The target is a DUF3168 domain-containing protein. Its binding site is formed mostly by two loops.

Target sequence: MINVKDQVYGAIQGITENVSDTYPKEWAVLPAIQYTEEDNSVVEWVDNKESKAHLLYKFDIWNNASTSEAALKVDAAISALGLKRIACGDVPDPSGLKHKVMRYEGIIDVDTERVYNNY

The starting design is a 74-residue minibinder: NHHGGPPSPEEKAELRELLAALYAMRDMAMEMIEEMMEAAGGSRRARREIKEFKEGVKEAFRFMMVKTIKLLEQ

Modelled complex:
């Protein structure tokens, strides 16, 4: 298994002070961004070693006002890693915050850490 | 205690105490939920129900915290 989470964090950490791979614990600092690795699974196996992996990353963005600025920054940063946006939409939130969910997908070569964008 | 309009310094102090209590209660609730999950063992049905309950509790505390913060920032 290849650890892409550090690259994802590094790419988005400058967008807001409130970025985490866990559910946000603080709601006074907005926008808040949660990143979640939803899949990191073998798609090619060579000589008893993982060769390529499928990646699926989810981003939750919460804000008092529009989430659009933060979403554009996430999109620019994550697309630069070679991952393709496969979903992006507003979701209802009982707190009254604006809430957007984005999903990104790609195939990564474990040895080179290169993303194959087939989508 | 409420005056209508922006909160007084005393009312802000009460709101800060409430917010601190909400964070502490959320942390206690999360700990209790983890204990429930441990007690559920390998039961897929029980674990799914506890996960759904956990999401509802997170949303409820977020709702209360966000409203309290908005009153403080008034």
């Amino acid at each position: 298994m290849i650890n892409v989470k550090d690259q994802v964090y590094g790419a988005i950490q400058g967008i807001t002070e409130n970025v985490s791979d866990t559910y946000p614990k603080e709601w006074a600092v907005l926008p808040a961004i949660q990143y979640t690795e939803e899949d990191n699974s073998v798609v090619e196996w060579v000589d008893n070693k993982e060769s390529k992996a499928h990646l699926l990353y989810k981003f939750d963005i919460w804000n008092n006002a529009s989430t659009s600025e933060a979403a554009l920054k996430v999109d620019a940063a994550i697309s630069a890693l070679g991952l393709k946006r496969i979903a992006c939409g507003d979701v209802p939130d009982p707190s009254g915050l604006k809430h957007k969910v984005m999903r990104y997908e790609g195939i990564i070569d474990v040895d080179t850490e290169r993303v194959y964008n087939n989508y | 205690n409420h005056h209508g309009g922006p909160p007084s310094p005393e009312e802000k102090a009460e709101l800060r105490e409430l917010l601190a209590a909400l964070y502490a209660m959320r942390d206690m609730a999360m700990e209790m939920i983890e204990e429930m999950m441990e007690a559920a063992g390998g039961s897929r049905r029980a674990r799914r129900e506890i996960k759904e309950f956990k999401e509802g509790v997170k949303e409820a505390f977020r709702f209360m915290m966000v409203k309290t913060i908005k009153l403080l920032e008034q």

One target loop presents Y23, K25, E26, W27 and A28, and the other D93, P94, S95 and L97, with W62 nearby on a strand. The binder meets them with Y23 and R26 from helix 1, and K58, R62, F63, V66 and I69 from helix 2. All structures and binding effects described here, however plausible, are predictions rather than measurements. Each step mutates the best design so far, called the reference.

## Step 1: Y23F and K58G

Binder Y23 hydrogen-bonds to target E26 and rests against it, while K58 lies against target Y23. With Y23F and K58G, the design underperforms the reference in silico. No reliable pose emerges. The missing hydroxyl may cost a hydrogen bond, and glycine may loosen helix 2, but the effects cannot be separated.

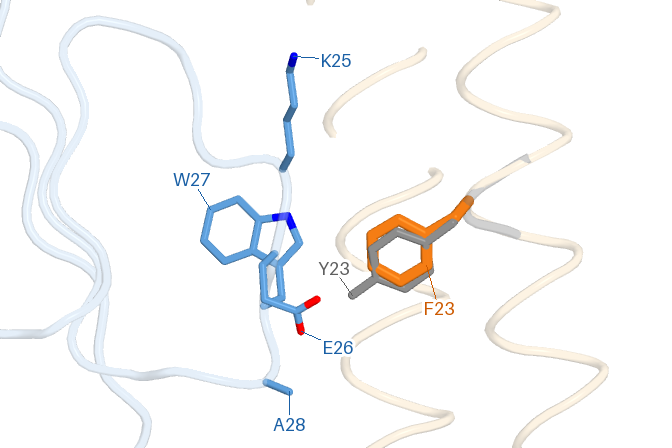
Y23F overlaid on the reference pose near target K25, E26, W27 and A28, with the old side chain gray, the new orange and the target's residues blue. Here and below, any dashes link polar atoms that lie close in one sampled model; the description keeps to bonds found in a majority of the models.

## Step 2: E59W and I69T

E59W enlarges a residue that grazes target Y23 and P94, and I69T replaces one nestled against target W27 and A28. In silico, the pair underperforms. Its placement on the target is uncertain. Threonine may cover the W27 ring less well than isoleucine, or the new tryptophan may crowd the interface.

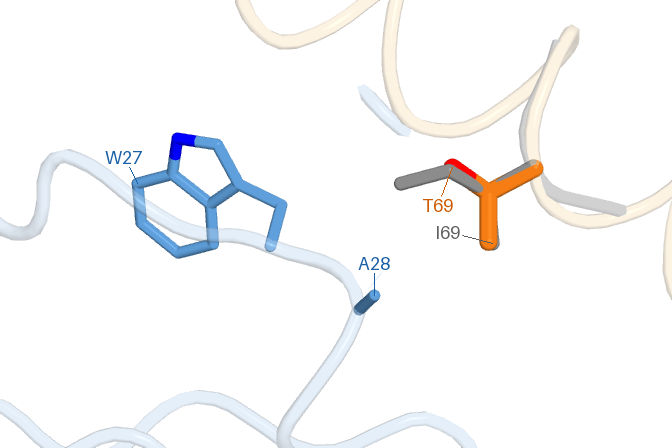
I69T overlaid on the reference pose beside target W27 and A28.

## Step 3: K54Q and K58R

Two helix 2 lysines change: K54, which has no lasting target contact, and K58, which leans on target Y23. The variant outperforms the reference in silico, and both mutations are kept. Q54 stays free, R58 retains the tyrosine contact, and binder M65 now reaches target W27. Arginine's flat guanidinium group may suit the aromatic ring, although neither mutation is tested alone.

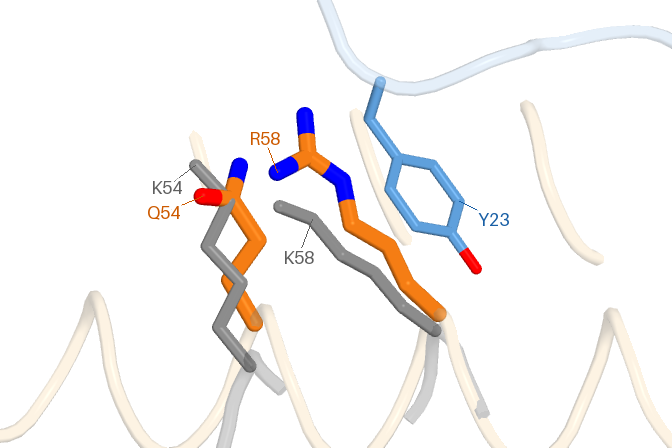
K58R and K54Q with target Y23.

## Step 4: R62Q, K70L and E73K

Binder R62 hydrogen-bonds to target Y23, lies against W27 and S95, and forms a salt bridge with D93. Binder K70 skims target N64, S95 and G96, and E73 skims N64. Introducing R62Q, K70L and E73K makes the design underperform severely in silico, with no dependable pose. Neutral glutamine cannot preserve the salt bridge, a likely cause, though the other mutations may contribute.

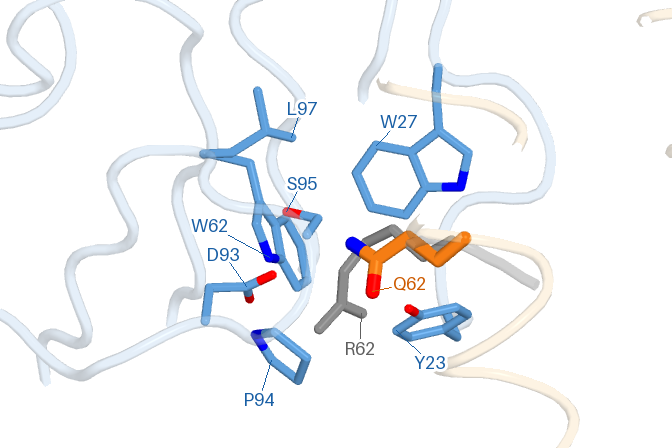
R62Q among target Y23, W27, D93 and S95.

## Step 5: M30E, F63Y and M65I

M30E alters a helix 1 residue with no regular partner. F63Y changes a ring against target P94 and S95, and M65I a side chain against W27. Together they outperform the reference in silico and are carried forward. E30 remains unengaged, Y63 touches S95, and I65 touches W27. Binder Y23 also gains a hydrogen bond to the W27 backbone. The more rigid isoleucine may help seat this loop, but the gain belongs to all three as a set.

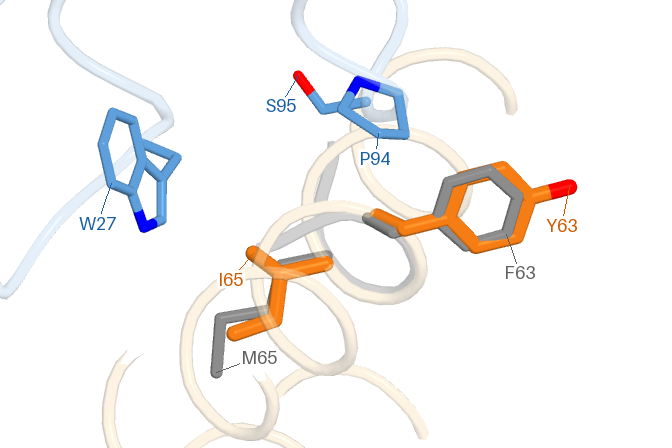
F63Y and M65I beside target W27, P94 and S95.

## Step 6: Y23S and R58P

Y23S removes the binder ring that rests on target E26 and bonds to the W27 backbone, while R58P replaces the arginine against target Y23. This variant underperforms by a wide margin in silico. S23 loses contact, though P58 still meets the tyrosine. Binder D27 and E30 form salt bridges with target K25, but R26 brings a like charge close to it. The lost ring and proline's strain on the helix probably outweigh the new bridges.

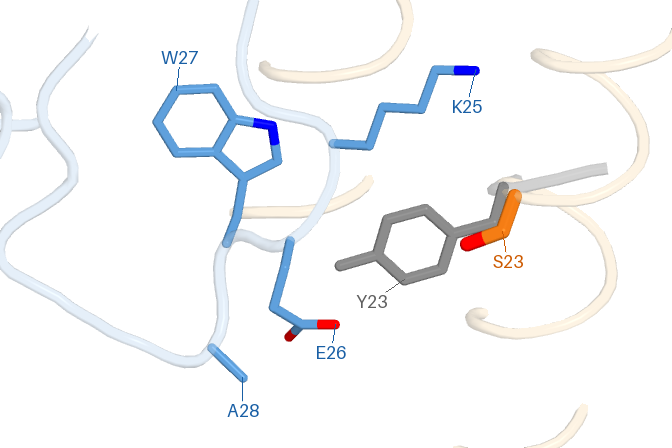
Y23S near target K25, E26, W27 and A28.

## Step 7: Y63F and I65M

Y63F and I65M restore the starting residues at positions touching target S95 and W27, respectively. The result is level with the reference in silico, so Y63 and I65 stay. Both contacts survive the reversal. M30E may therefore have mattered in step 5, although no direct contact explains how.

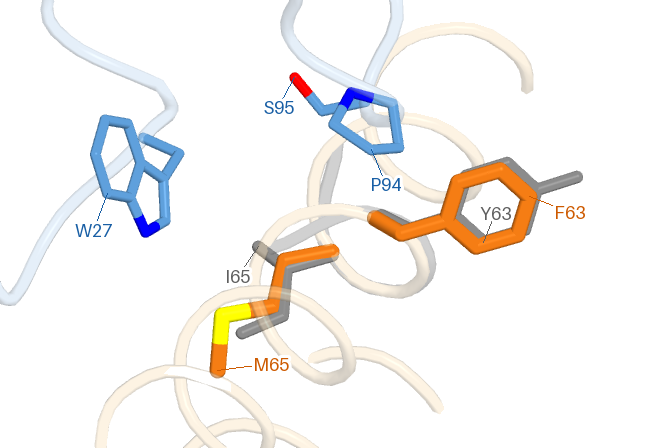
Y63F and I65M beside target W27, P94 and S95.

## Step 8: E59L and R62V

Binder E59 now sits against target P94, and R62 links the two target loops. Making both hydrophobic with E59L and R62V yields a design that greatly underperforms in silico. L59 keeps P94, and V62 touches target Y23, W27 and S95 without a hydrogen bond or salt bridge. Binder Y23 also leaves target E26, and V66 leaves S95. Packing alone seems a poor substitute for arginine's polar bonds.

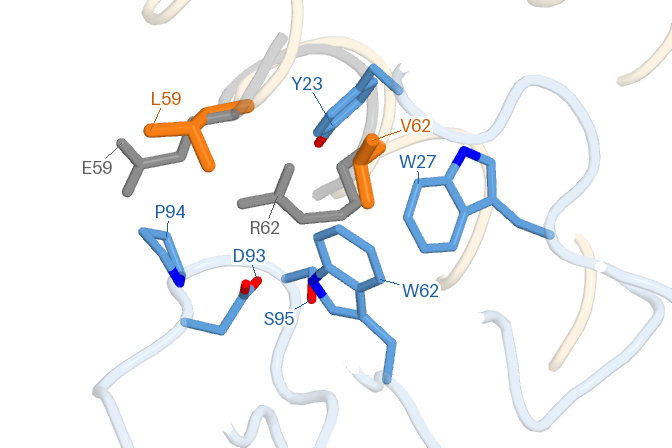
R62V and E59L with target Y23, W27, D93, P94 and S95.

## Step 9: G56R and Y63L

G56R adds a side chain where the binder makes no stable contact, and Y63L replaces the ring against target S95. In silico performance is essentially unchanged, and the reference stands. R56 finds no partner, while L63 still meets S95, suggesting that position 63 does not need an aromatic ring.

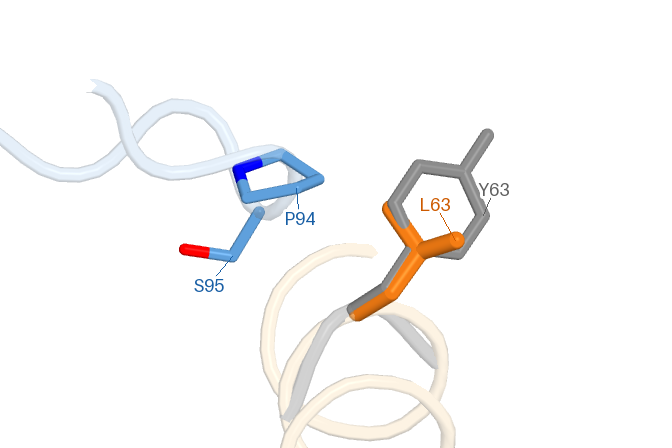
Y63L beside target P94 and S95.

## Step 10: R58K and R62H

R58K and R62H replace two arginines that contact target Y23, the second also pairing with D93. The design underperforms in silico. K58 still touches the tyrosine, and H62 hydrogen-bonds to target Y23, D93 and S95, but the salt bridge is gone. Binder Y63 shifts from S95 to P94, K70 bonds to the S95 backbone, and binder Y23 releases target E26 and W27. Extra hydrogen bonds apparently cannot replace arginine's charge and reach.

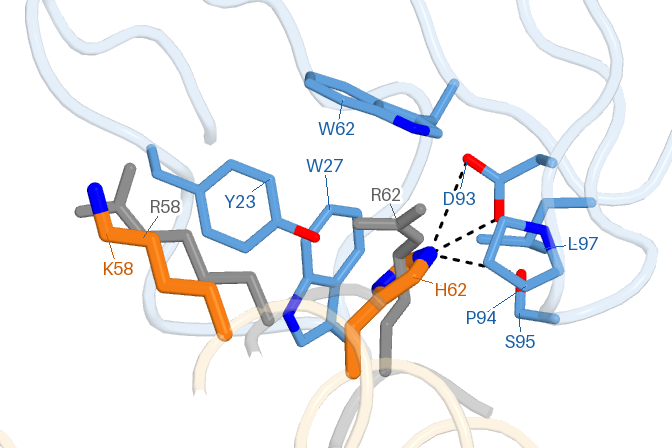
R62H and R58K among target Y23, W27, D93 and S95.

## Step 11: E59D and K67Q

E59D shortens the acid against target P94, and K67Q neutralizes a lysine without a steady partner. This pair outperforms in silico and joins the reference. D59 keeps the proline contact, while Q67 hydrogen-bonds to the backbone of target S95. That bond is a plausible source of the gain, though aspartate may also help.

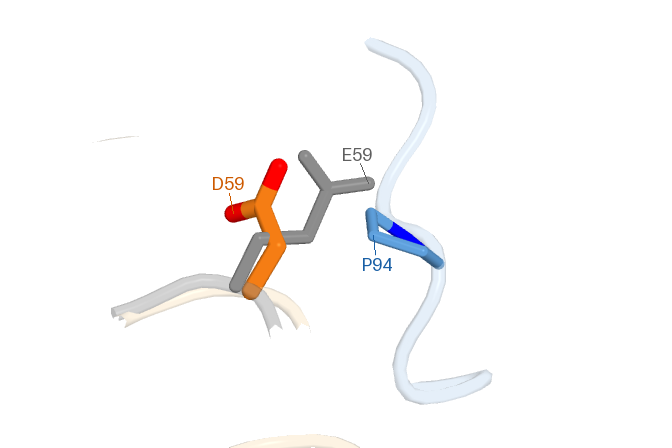
E59D beside target P94.

## Step 12: R58K and V66R

Binder R58 lies on target Y23, and V66 fits against target S95 and L97. Combining R58K with V66R, the variant underperforms heavily in silico. It cannot be placed reliably on the target. Because lysine at 58 allows a defined pose in the starting design, suspicion falls on the long, charged arginine in valine's compact space.

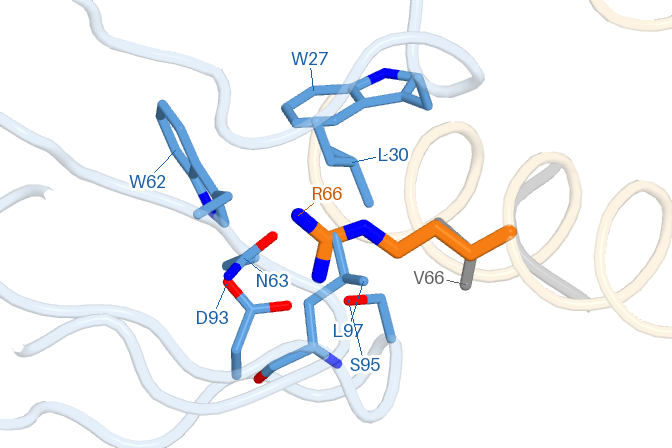
V66R overlaid on the reference pose near target W27, W62, S95 and L97.

## Step 13: R26K and K70M

R26K changes a residue that hydrogen-bonds to the backbone of target K25, and K70M one that brushes target S95 and G96. The design roughly matches the reference in silico and is not adopted. K26 only grazes K25, and M70 has no lasting contact, so the backbone bond appears dispensable.

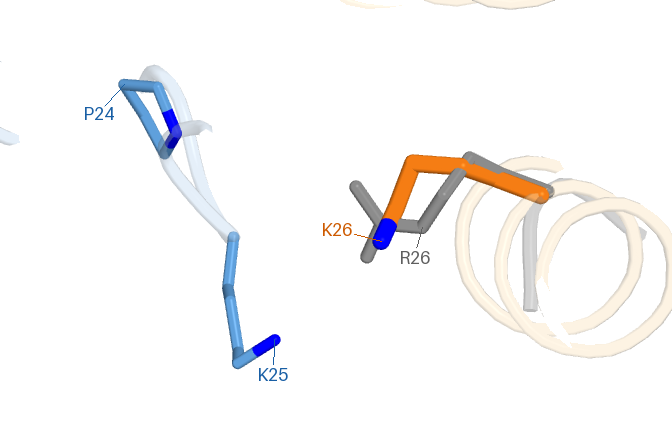
R26K near target P24 and K25.

## Step 14: R26E and G56A

R26E reverses the charge of the residue bonded to the target K25 backbone, and G56A replaces an unengaged glycine in helix 2. In silico, the variant outperforms the reference and takes its place. Binder E26 only brushes target Y23 and A56 has no partner, but R58 gains a backbone hydrogen bond with that tyrosine. Less repulsion near K25, or a helix steadied by alanine, could explain the result.

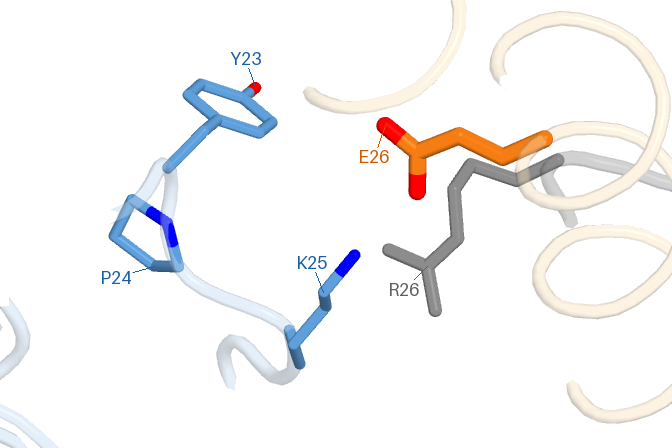
R26E near target Y23, P24 and K25.

## Step 15: Y23F, Y63F and Q67E

Y23F and Y63F strip the hydroxyls from binder tyrosines, the first contacting target E26 and the W27 backbone, the second P94 and S95. Q67E replaces the amide bonded to the S95 backbone. The combination underperforms sharply in silico. F23 merely skims target K25, E67 disengages, and F63 keeps S95. Since phenylalanine at 63 is tolerated in step 7, the lost hydrogen-bond donors at 23 and 67 are the likelier causes.

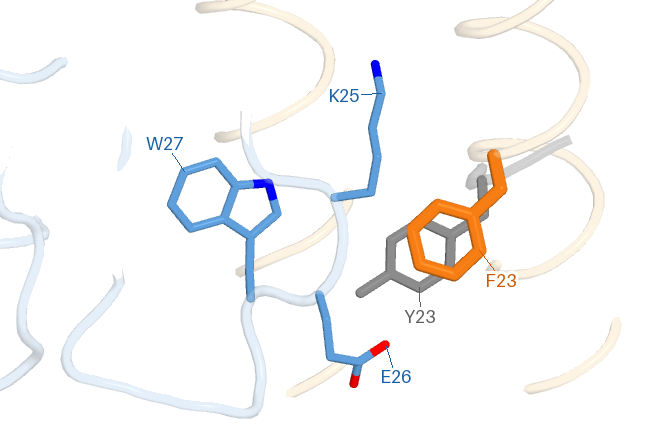
Y23F beside target K25, E26 and W27.

## Step 16: R62M and I65M

R62M replaces the arginine bonded to target Y23 and D93, and I65M the isoleucine against W27. By a large margin, the design underperforms in silico. M62 touches target W27, W62, S95 and L97 but makes no polar bonds, while M65 keeps W27. The backbone hydrogen bonds involving binder Y23 and R58 also vanish. Methionine at 65 is tolerated earlier, which points to the loss of R62.

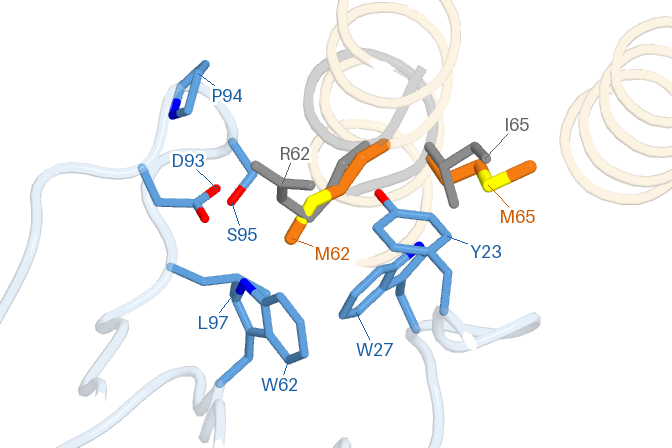
R62M and I65M among target Y23, W27, W62, D93, S95 and L97.

## The resulting design

The best design is the reference from step 14, which far outperforms the start in silico and has a confidently predicted interface. It carries R26E, M30E, K54Q, G56A, K58R, E59D, F63Y, M65I and K67Q.

Final sequence: NHHGGPPSPEEKAELRELLAALYAMEDMAEEMIEEMMEAAGGSRRARREIKEFQEAVRDAFRYMIVQTIKLLEQ

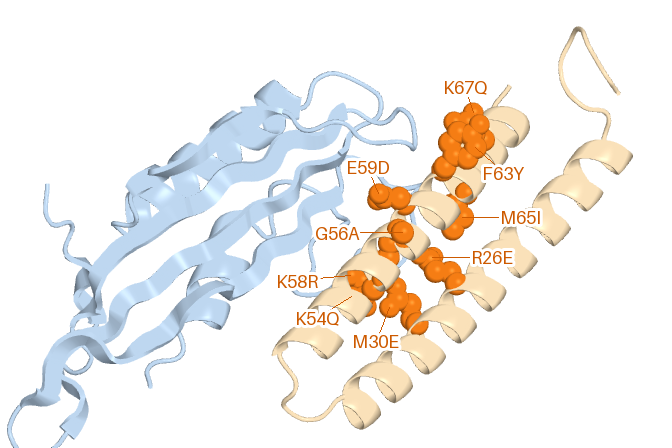
The final complex, with the target pale blue, the binder pale orange and side chains that differ from the start as orange spheres.

The predictions favor an arginine at binder position 62, joining target Y23 and W27 on one loop to D93 and S95 on the other. They also favor hydrogen-bond donors aimed at the target backbone: tyrosine at 23 for W27, and glutamine at 67 for S95.

Around these, the preferred binder has compact hydrophobic residues, with V66 against target S95 and L97 and I69 against W27 and A28. Binder R58 covers target Y23, and D59 meets P94. Position 63 accepts tyrosine, phenylalanine or leucine, and 65 accepts isoleucine or methionine. Acidic residues at 26 and 30 accompany gains, perhaps through charge complementarity with target K25.

Although mutations are always tested in groups, the predictions argue against replacing binder R62 or Y23, and against glycine or proline at 58, a bulky charge at 66, an acid at 67 or a small polar residue at 69.